Mutations in a minibinder directed at PqqD

The binder covered two adjoining surfaces of its target, the pyrroloquinoline quinone biosynthesis peptide chaperone PqqD from unclassified Acidobacteriota. One was a group of strands with an exposed edge, and the other was a largely nonpolar patch between helices. All structures were generated by a model, and the effects on binding were predicted from those structures rather than measured.

Target sequence: MSIPAGRPRGPSSRQRNREELTMPPELNSRPHLAPGCRLGESNQQRMLLMPVRALRLNGPSLEIVERCDGHHTVQQIILDLQKIYSKAGPQKVEQDILGYLALLQKERALDFEL

Starting binder, 71 residues: SEEEGWKLYEKYIAPIIAKKEKEANKEEEEEEEEDDGGFNKERWVRMFHIKPEEIEGFPPEARAFIKALAQ

Backbone model:
Amino acid sequence: MSIPAGRPRGPSSRQRNREELTMPPELNSRPHLAPGCRLGESNQQRMLLMPVRALRLNGPSLEIVERCDGHHTVQQIILDLQKIYSKAGPQKVEQDILGYLALLQKERALDFEL
Amino acid sequence: SEEEGWKLYEKYIAPIIAKKEKEANKEEEEEEEEDDGGFNKERWVRMFHIKPEEIEGFPPEARAFIKALAQ
């Protein structure tokens, strides 16, 4: 374990120089769908369904949400996607996945379990 | 039952989402080809919202289902 989960590294807001509204998910946490959300399909299109919104799932977003089953860590999801999308830069893949998971957390579509 | 509730979602909400998706696809012309093997976040991160006025005309059972899911 190179960096223990839940251990802060310096002042939280000052260290990242980021807004407190946006927090990256922990790499060793395991995302799962929040209550009121489910996977579905409409007219052959996979969807993440929420009460008054829906997220189209295709390519990367489908691969990510399918792994949000409470059994994959965020790190495992990133590594899996980097292998699948090996033509994309690995840092870009990681950053985009982290941003996507944070978006879903903000929308209350995912809970992250440590 | 919960499955009947999600059938209401498919009947009343899914068409609205499909229409929004179709409109978004028309705007997305395929002019810019990504050389990243399909990992263009702008194309795969797409969320569609249902506005309150878009469900005002729904039957009471569909509106009740949507309210129950939001809680």

The binder's first helix lay across the target's strands, while its short strand paired with the backbone of target V52 and A54. Its second helix and the preceding loop covered the patch around target P60, I64 and Y100. Each mutant was made from the template, meaning the best design up to that point.

Mutant 1 combined E21V, W44S and A70Q. Binder E21, in the first helix, had rested against target Q45 and R56, and W44, in the second, against target P60, S61, I64, D96 and Y100. Binder A70, in the third helix, had grazed target P51. Predicted affinity rose, and this mutant became the template. V21 met target N43 and M47, Q70 reached target V52, and S44 made only light contact. The new packing may have outweighed the loss of the tryptophan, but no single mutation could be credited.

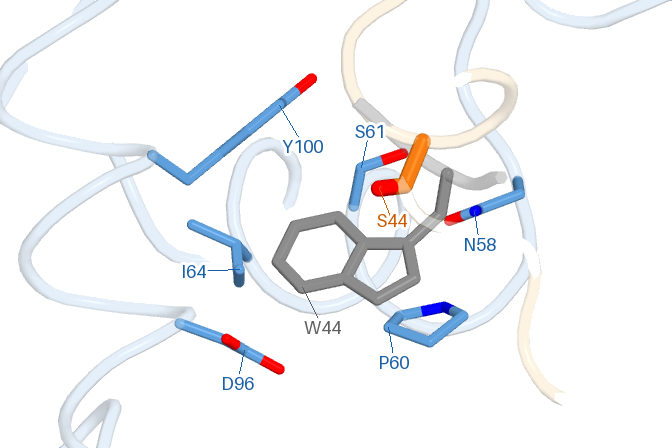
W44S is shown near target P60, S61, I64 and Y100, with the old side chain gray, the new one orange and target residues blue. Each close-up shows one of several predicted models, with close polar atoms joined by dashes; the discussion ignores those that don't recur across predictions.

Mutant 2 carried R46W in the loop before the binder's strand. R46 had formed a backbone-to-backbone hydrogen bond with target R56, despite their like charges. Predicted binding was much weaker, and the mutation was discarded. The model could not place the binder with confidence. The bulky ring may have disturbed the backbone pairing, at a cost greater than any relief of charge repulsion.

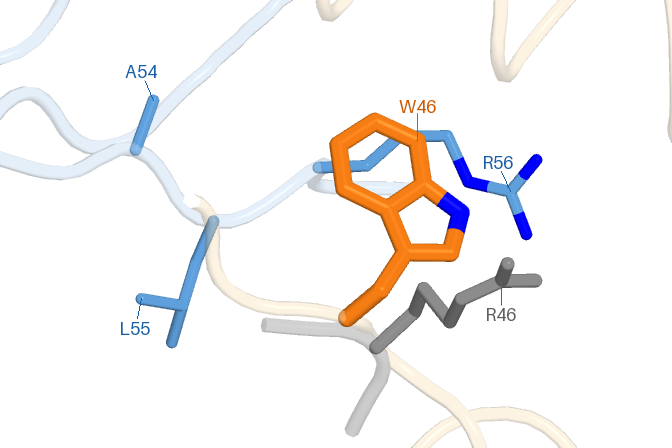
R46W is shown beside target A54, L55 and R56.

Mutant 3 introduced W6H, K22N and I66M. In the first helix, W6 had covered target G36, C37, R38 and L49, and K22 had brushed target N43. In the third, I66 had contacted target V52. The set was predicted to impair binding and was dropped. No reliable pose emerged. Replacing a broad tryptophan with a smaller, more polar ring was a plausible cause, although the other mutations could have contributed.

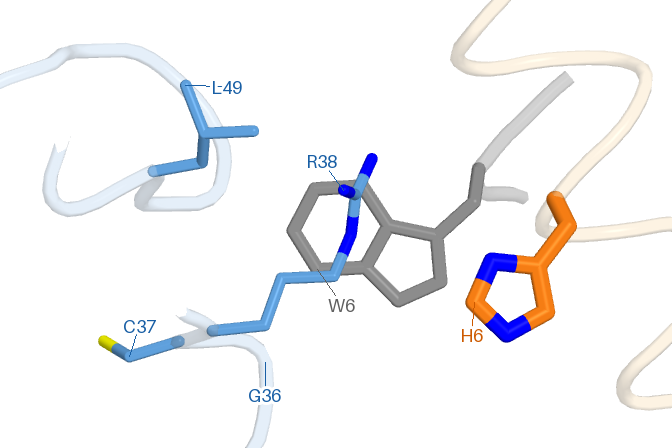
W6H is shown with target G36, C37, R38 and L49.

Mutant 4 carried H49A in the binder's strand, where the histidine had made slight contact with target V52 and R53. The mutation was predicted to be harmless but brought no gain, so the template stayed. Alanine touched the same residues just as lightly, suggesting that the imidazole ring contributed little.

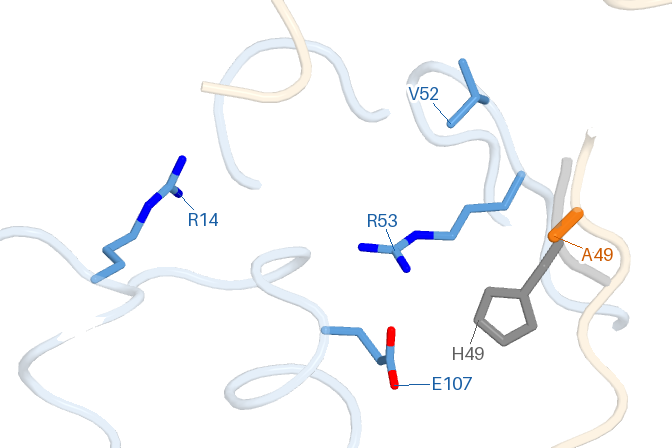
H49A is shown with target R14, V52, R53 and E107.

Mutant 5 changed the neighbouring strand position by F48H. The phenylalanine had leaned on target M47 while its backbone bonded to that of target A54. Predicted affinity fell sharply, and F48 was retained. With no confident placement of the mutant, the cause was uncertain. A nonpolar ring here may have helped hold the strand in position for pairing, a role that the more polar histidine would fill poorly.

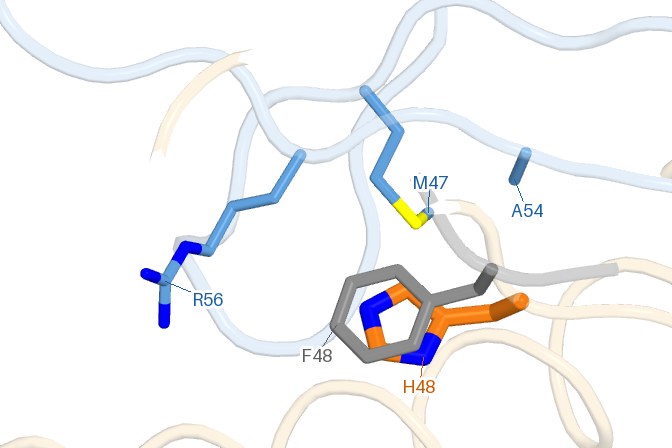
F48H is shown near target M47, A54 and R56.

Mutant 6 carried V45F in the second helix, where valine had contacted target Y100 and L103. By the model, it was more likely to bind, and it became the template. F45 spread across target P60, S61, I64, D96 and Y100, the surface once covered by binder W44. Binder F39 also regained contact with target Y85 and V93. The larger ring probably buried nonpolar surface that valine could not reach.

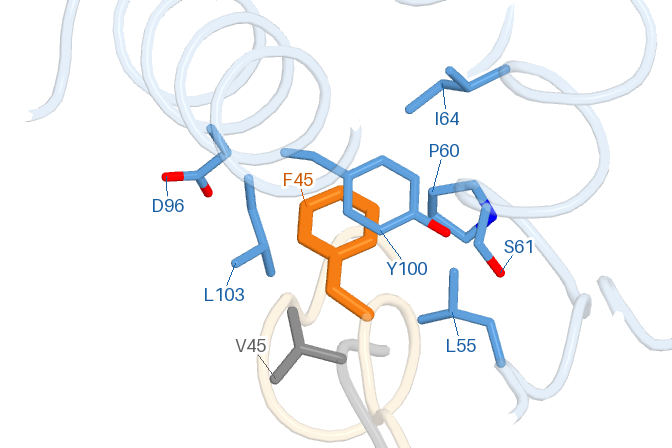
V45F is shown among target P60, I64, Y100 and L103.

Mutant 7 combined E2T, S44A and Q70L. Binder E2, in the first helix, had no lasting target contact, and Q70 lay against target V52. Binder S44 touched target P60 and bonded through its backbone to target S61. Predicted binding was weaker, and the template was kept. T2 remained free, L70 still met target V52, and A44 made only glancing contacts. The backbone bond from binder R43 to target R56 also disappeared. Loosening around position 44 was a likely cause, though it was not isolated.

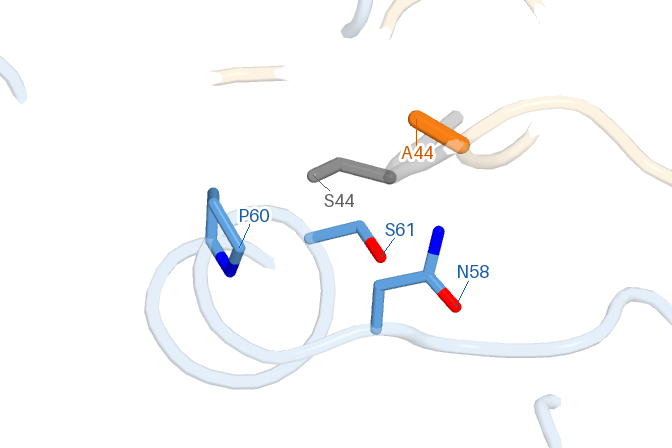
S44A is shown beside target N58, P60 and S61.

Mutant 8 carried M47V just before the binder's strand. This methionine had stretched across target M50, R53, L55 and E107. The mutation was predicted to be harmful and was not kept. Valine held on to target R53 and L55 but lost M50 and E107. A short, branched side chain apparently could not bridge the target's strand and helix as the long, flexible methionine did.

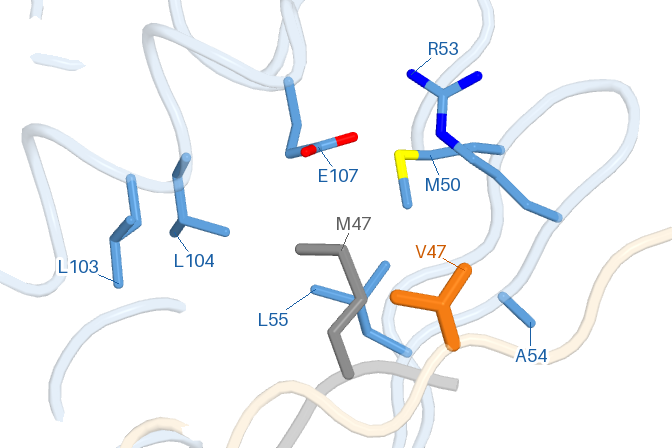
Binder M47V is shown with target M50, R53, L55 and E107.

Mutant 9 introduced N25E, F45A and Q70M. Binder N25, in the first helix, had hydrogen-bonded to target Q45 and R56. F45 had covered the helical patch, and Q70 had contacted target V52. Predicted affinity fell, leaving the template in place. E25 bonded to target Q45 but no longer to R56, A45 only grazed target L55, and M70 stayed on target V52. Removal of the ring probably mattered, in line with mutant 6, although the lost hydrogen bond may have added to the cost.

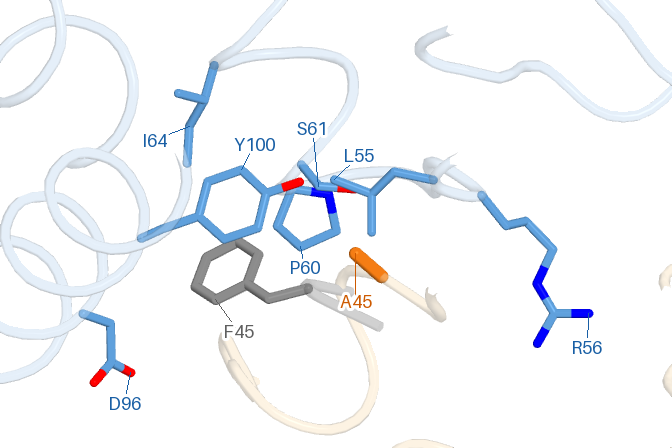
F45A is shown near target L55, P60, I64 and Y100.

Mutant 10 carried K41L in the second helix, where lysine had lain against target D96 and formed a salt bridge with it. Predicted binding was stronger, and the mutation entered the template. L41 contacted target P60, S61, I64, D96 and Y100, while binder F39 gained target I97 and binder D36 met target K92. An exposed salt bridge competes with water, so burying leucine against this patch was probably worth more than the charge pair.

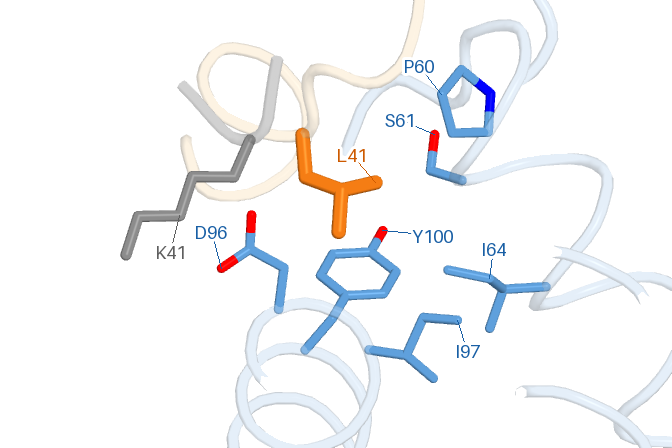
K41L is shown among target P60, I64, D96 and Y100.

Mutant 11 combined E10Y in the first helix with D35L and G37F in the following loop. Neither E10 nor D35 had held a steady target contact, and G37 had skimmed target Y85, K87 and A88. The model made this mutant far less likely to bind, and it was set aside. Y10 reached target L49, but L35 and F37 found no stable partner, and binder D36 lost its salt bridge to target K92. The two new hydrophobic side chains may have rearranged the loop while gaining nothing at the interface.

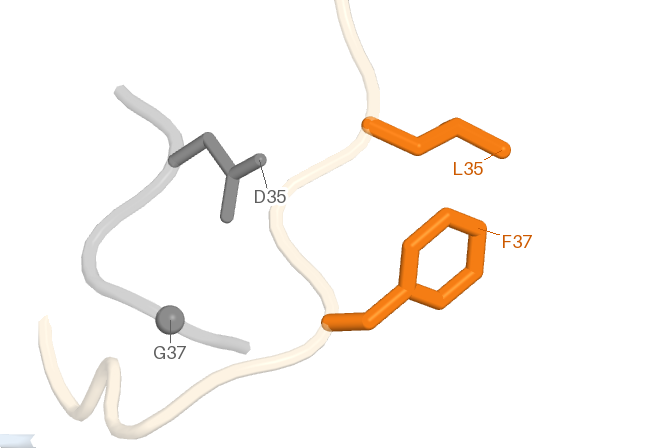
G37F and D35L are shown with the old binder laid onto the new pose and no target residue close enough to be drawn.

Mutant 12 carried G37F alone, replacing the same loop glycine near target Y85, K87 and A88. Predicted affinity was essentially unchanged, and the template remained. F37 rested against target K87 without evident benefit. This mutation was therefore not enough by itself to explain mutant 11.

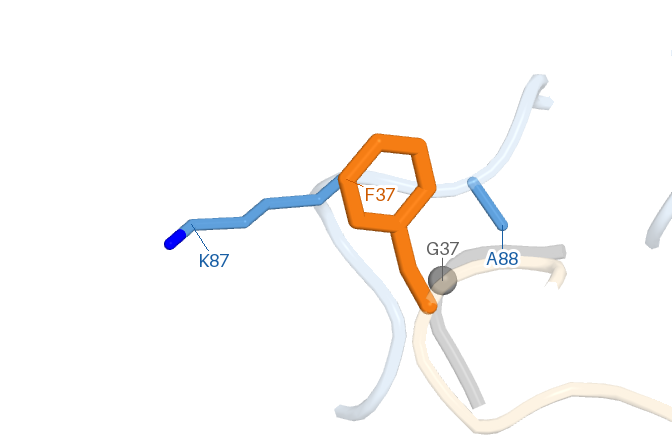
G37F is shown beside target K87 and A88.

Mutant 13 introduced E10Y, A14L and G38R. Binder E10 and A14, a turn apart in the first helix, had no persistent target contact, while G38 in the loop lightly touched target P60 and Y85. The combination was predicted to improve binding and became the template. Y10 hydrogen-bonded to target R38 and lay against target L49, and L14 met target S42. Binder Y9 gained bonds to the backbone of target M50 and R53, whereas the binder's new R38 remained peripheral. Broader coverage by the first helix probably explained the gain, though the mutations were not separated. Since E10Y was tolerated here, the result for mutant 11 pointed to D35L or to that particular combination.

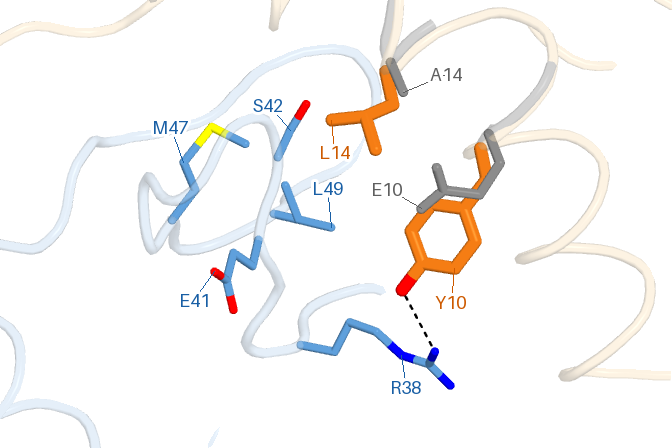
A14L and E10Y are shown with target R38, S42 and L49.

Mutant 14 combined E27K, G37F and R46K. Binder E27, in the first helix, had no regular target partner, G37 grazed target Y85, and R46 sat near the like charge of target R56. Predicted binding weakened, and none of the mutations was retained. K27 stayed off the target, and K46 only brushed target A54, L55 and R56. F37 settled against target P60, L81, Y85, V93, D96 and I97, but binder F39 lost P60 and Y85. One ring thus seemed to displace another, perhaps leaving no net gain to offset a cost from either lysine.

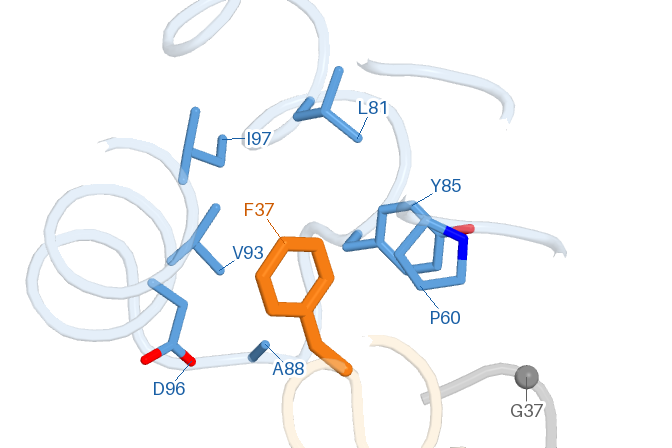
G37F is shown near target P60, L81, Y85 and V93, with the old binder laid onto the new pose.

Mutant 15 carried I17L, G37F and H49T. Binder I17, in the first helix, had contacted target R53 and A54, G37 had lain close to target Y85, and H49 had rested on target R53. Predicted binding stayed about the same, and the template was not replaced. L17 and T49 preserved the old contacts, while F37 again took target P60 and Y85 from binder F39. That exchange appeared roughly neutral, making E27K or R46K the likelier source of the loss in mutant 14.

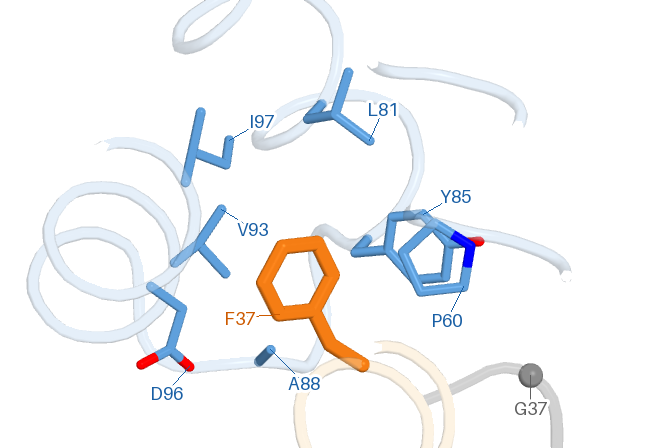
G37F is shown near target P60, Y85, V93 and I97, with the old binder superimposed on the new pose.

Mutant 16 introduced E28D, R38L and S44Y into the binder. E28, in the first helix, had formed a salt bridge with target R56, and binder R38 had skimmed target P60 and Y85. S44 had hydrogen-bonded to target S61, Y100 and the backbone of R56. Predicted affinity fell, and the mutant was discarded. D28 kept the salt bridge, L38 had no steady contact, and Y44 lay against target N58 and P60 without the serine's hydrogen bonds. Binder R43 also lost its backbone bond to target R56. The bulky ring may have disrupted this polar network, although its effect was not isolated.

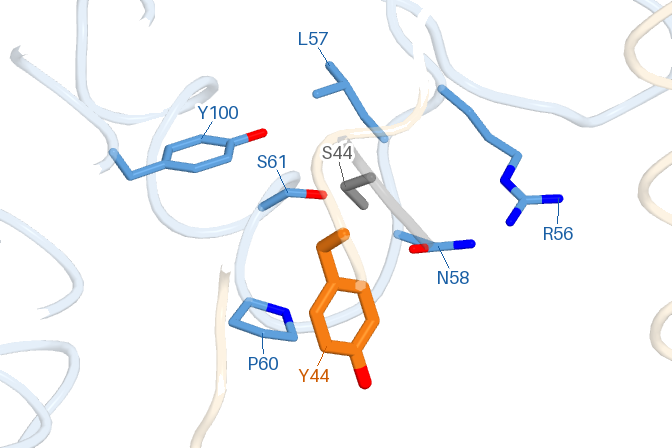
S44Y is shown among target R56, N58, P60, S61 and Y100.

The best design overall was mutant 13, which carried E10Y, A14L, E21V, G38R, K41L, W44S, V45F and A70Q. Its predicted binding was much stronger than that of the starting binder, and its interface was modelled with confidence.

Final sequence: SEEEGWKLYYKYILPIIAKKVKEANKEEEEEEEEDDGRFNLERSFRMFHIKPEEIEGFPPEARAFIKALQQ

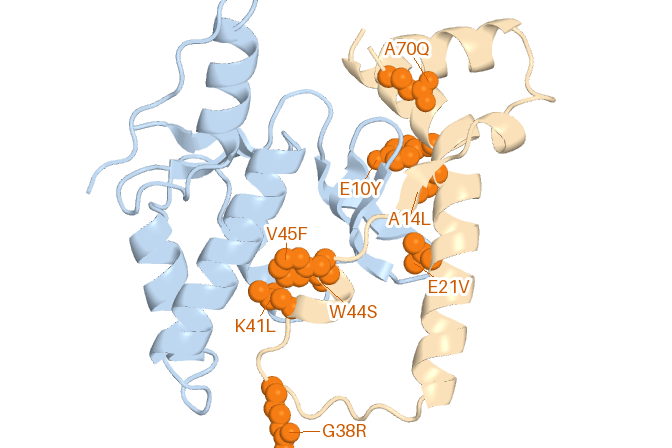
The whole final complex is shown with the target pale blue, the binder pale orange and side chains that differ from the start as orange spheres.

On the target's helical patch, the predictions favored substantial nonpolar side chains. Leucine at binder position 41 and phenylalanine at 45 had the clearest support, since each raised predicted affinity as a single mutation. Together with binder F39, they covered target P60, I64, Y100 and their neighbours. A small hydrogen-bonding serine appeared to suit binder position 44, although that evidence came only from combined mutations.

Along the target's strands, the predictions favored a long methionine at binder position 47 and phenylalanine at 48, with backbone pairing to target V52 and A54. In the favored first helix, aromatic W6, Y9 and Y10 gathered around target L49, and aliphatic residues at 13, 14, 17 and 21 extended the contact. Binder N25 and E28 supplied polar partners for target R56. Binder position 49 tolerated smaller residues, and an extra ring at 37 brought no predicted gain. The model argued against tryptophan at binder position 46, valine at 47 and histidine at 48. Less certainly, it also disfavored shrinking binder W6 or F45, replacing S44, and putting a hydrophobic residue at loop position 35.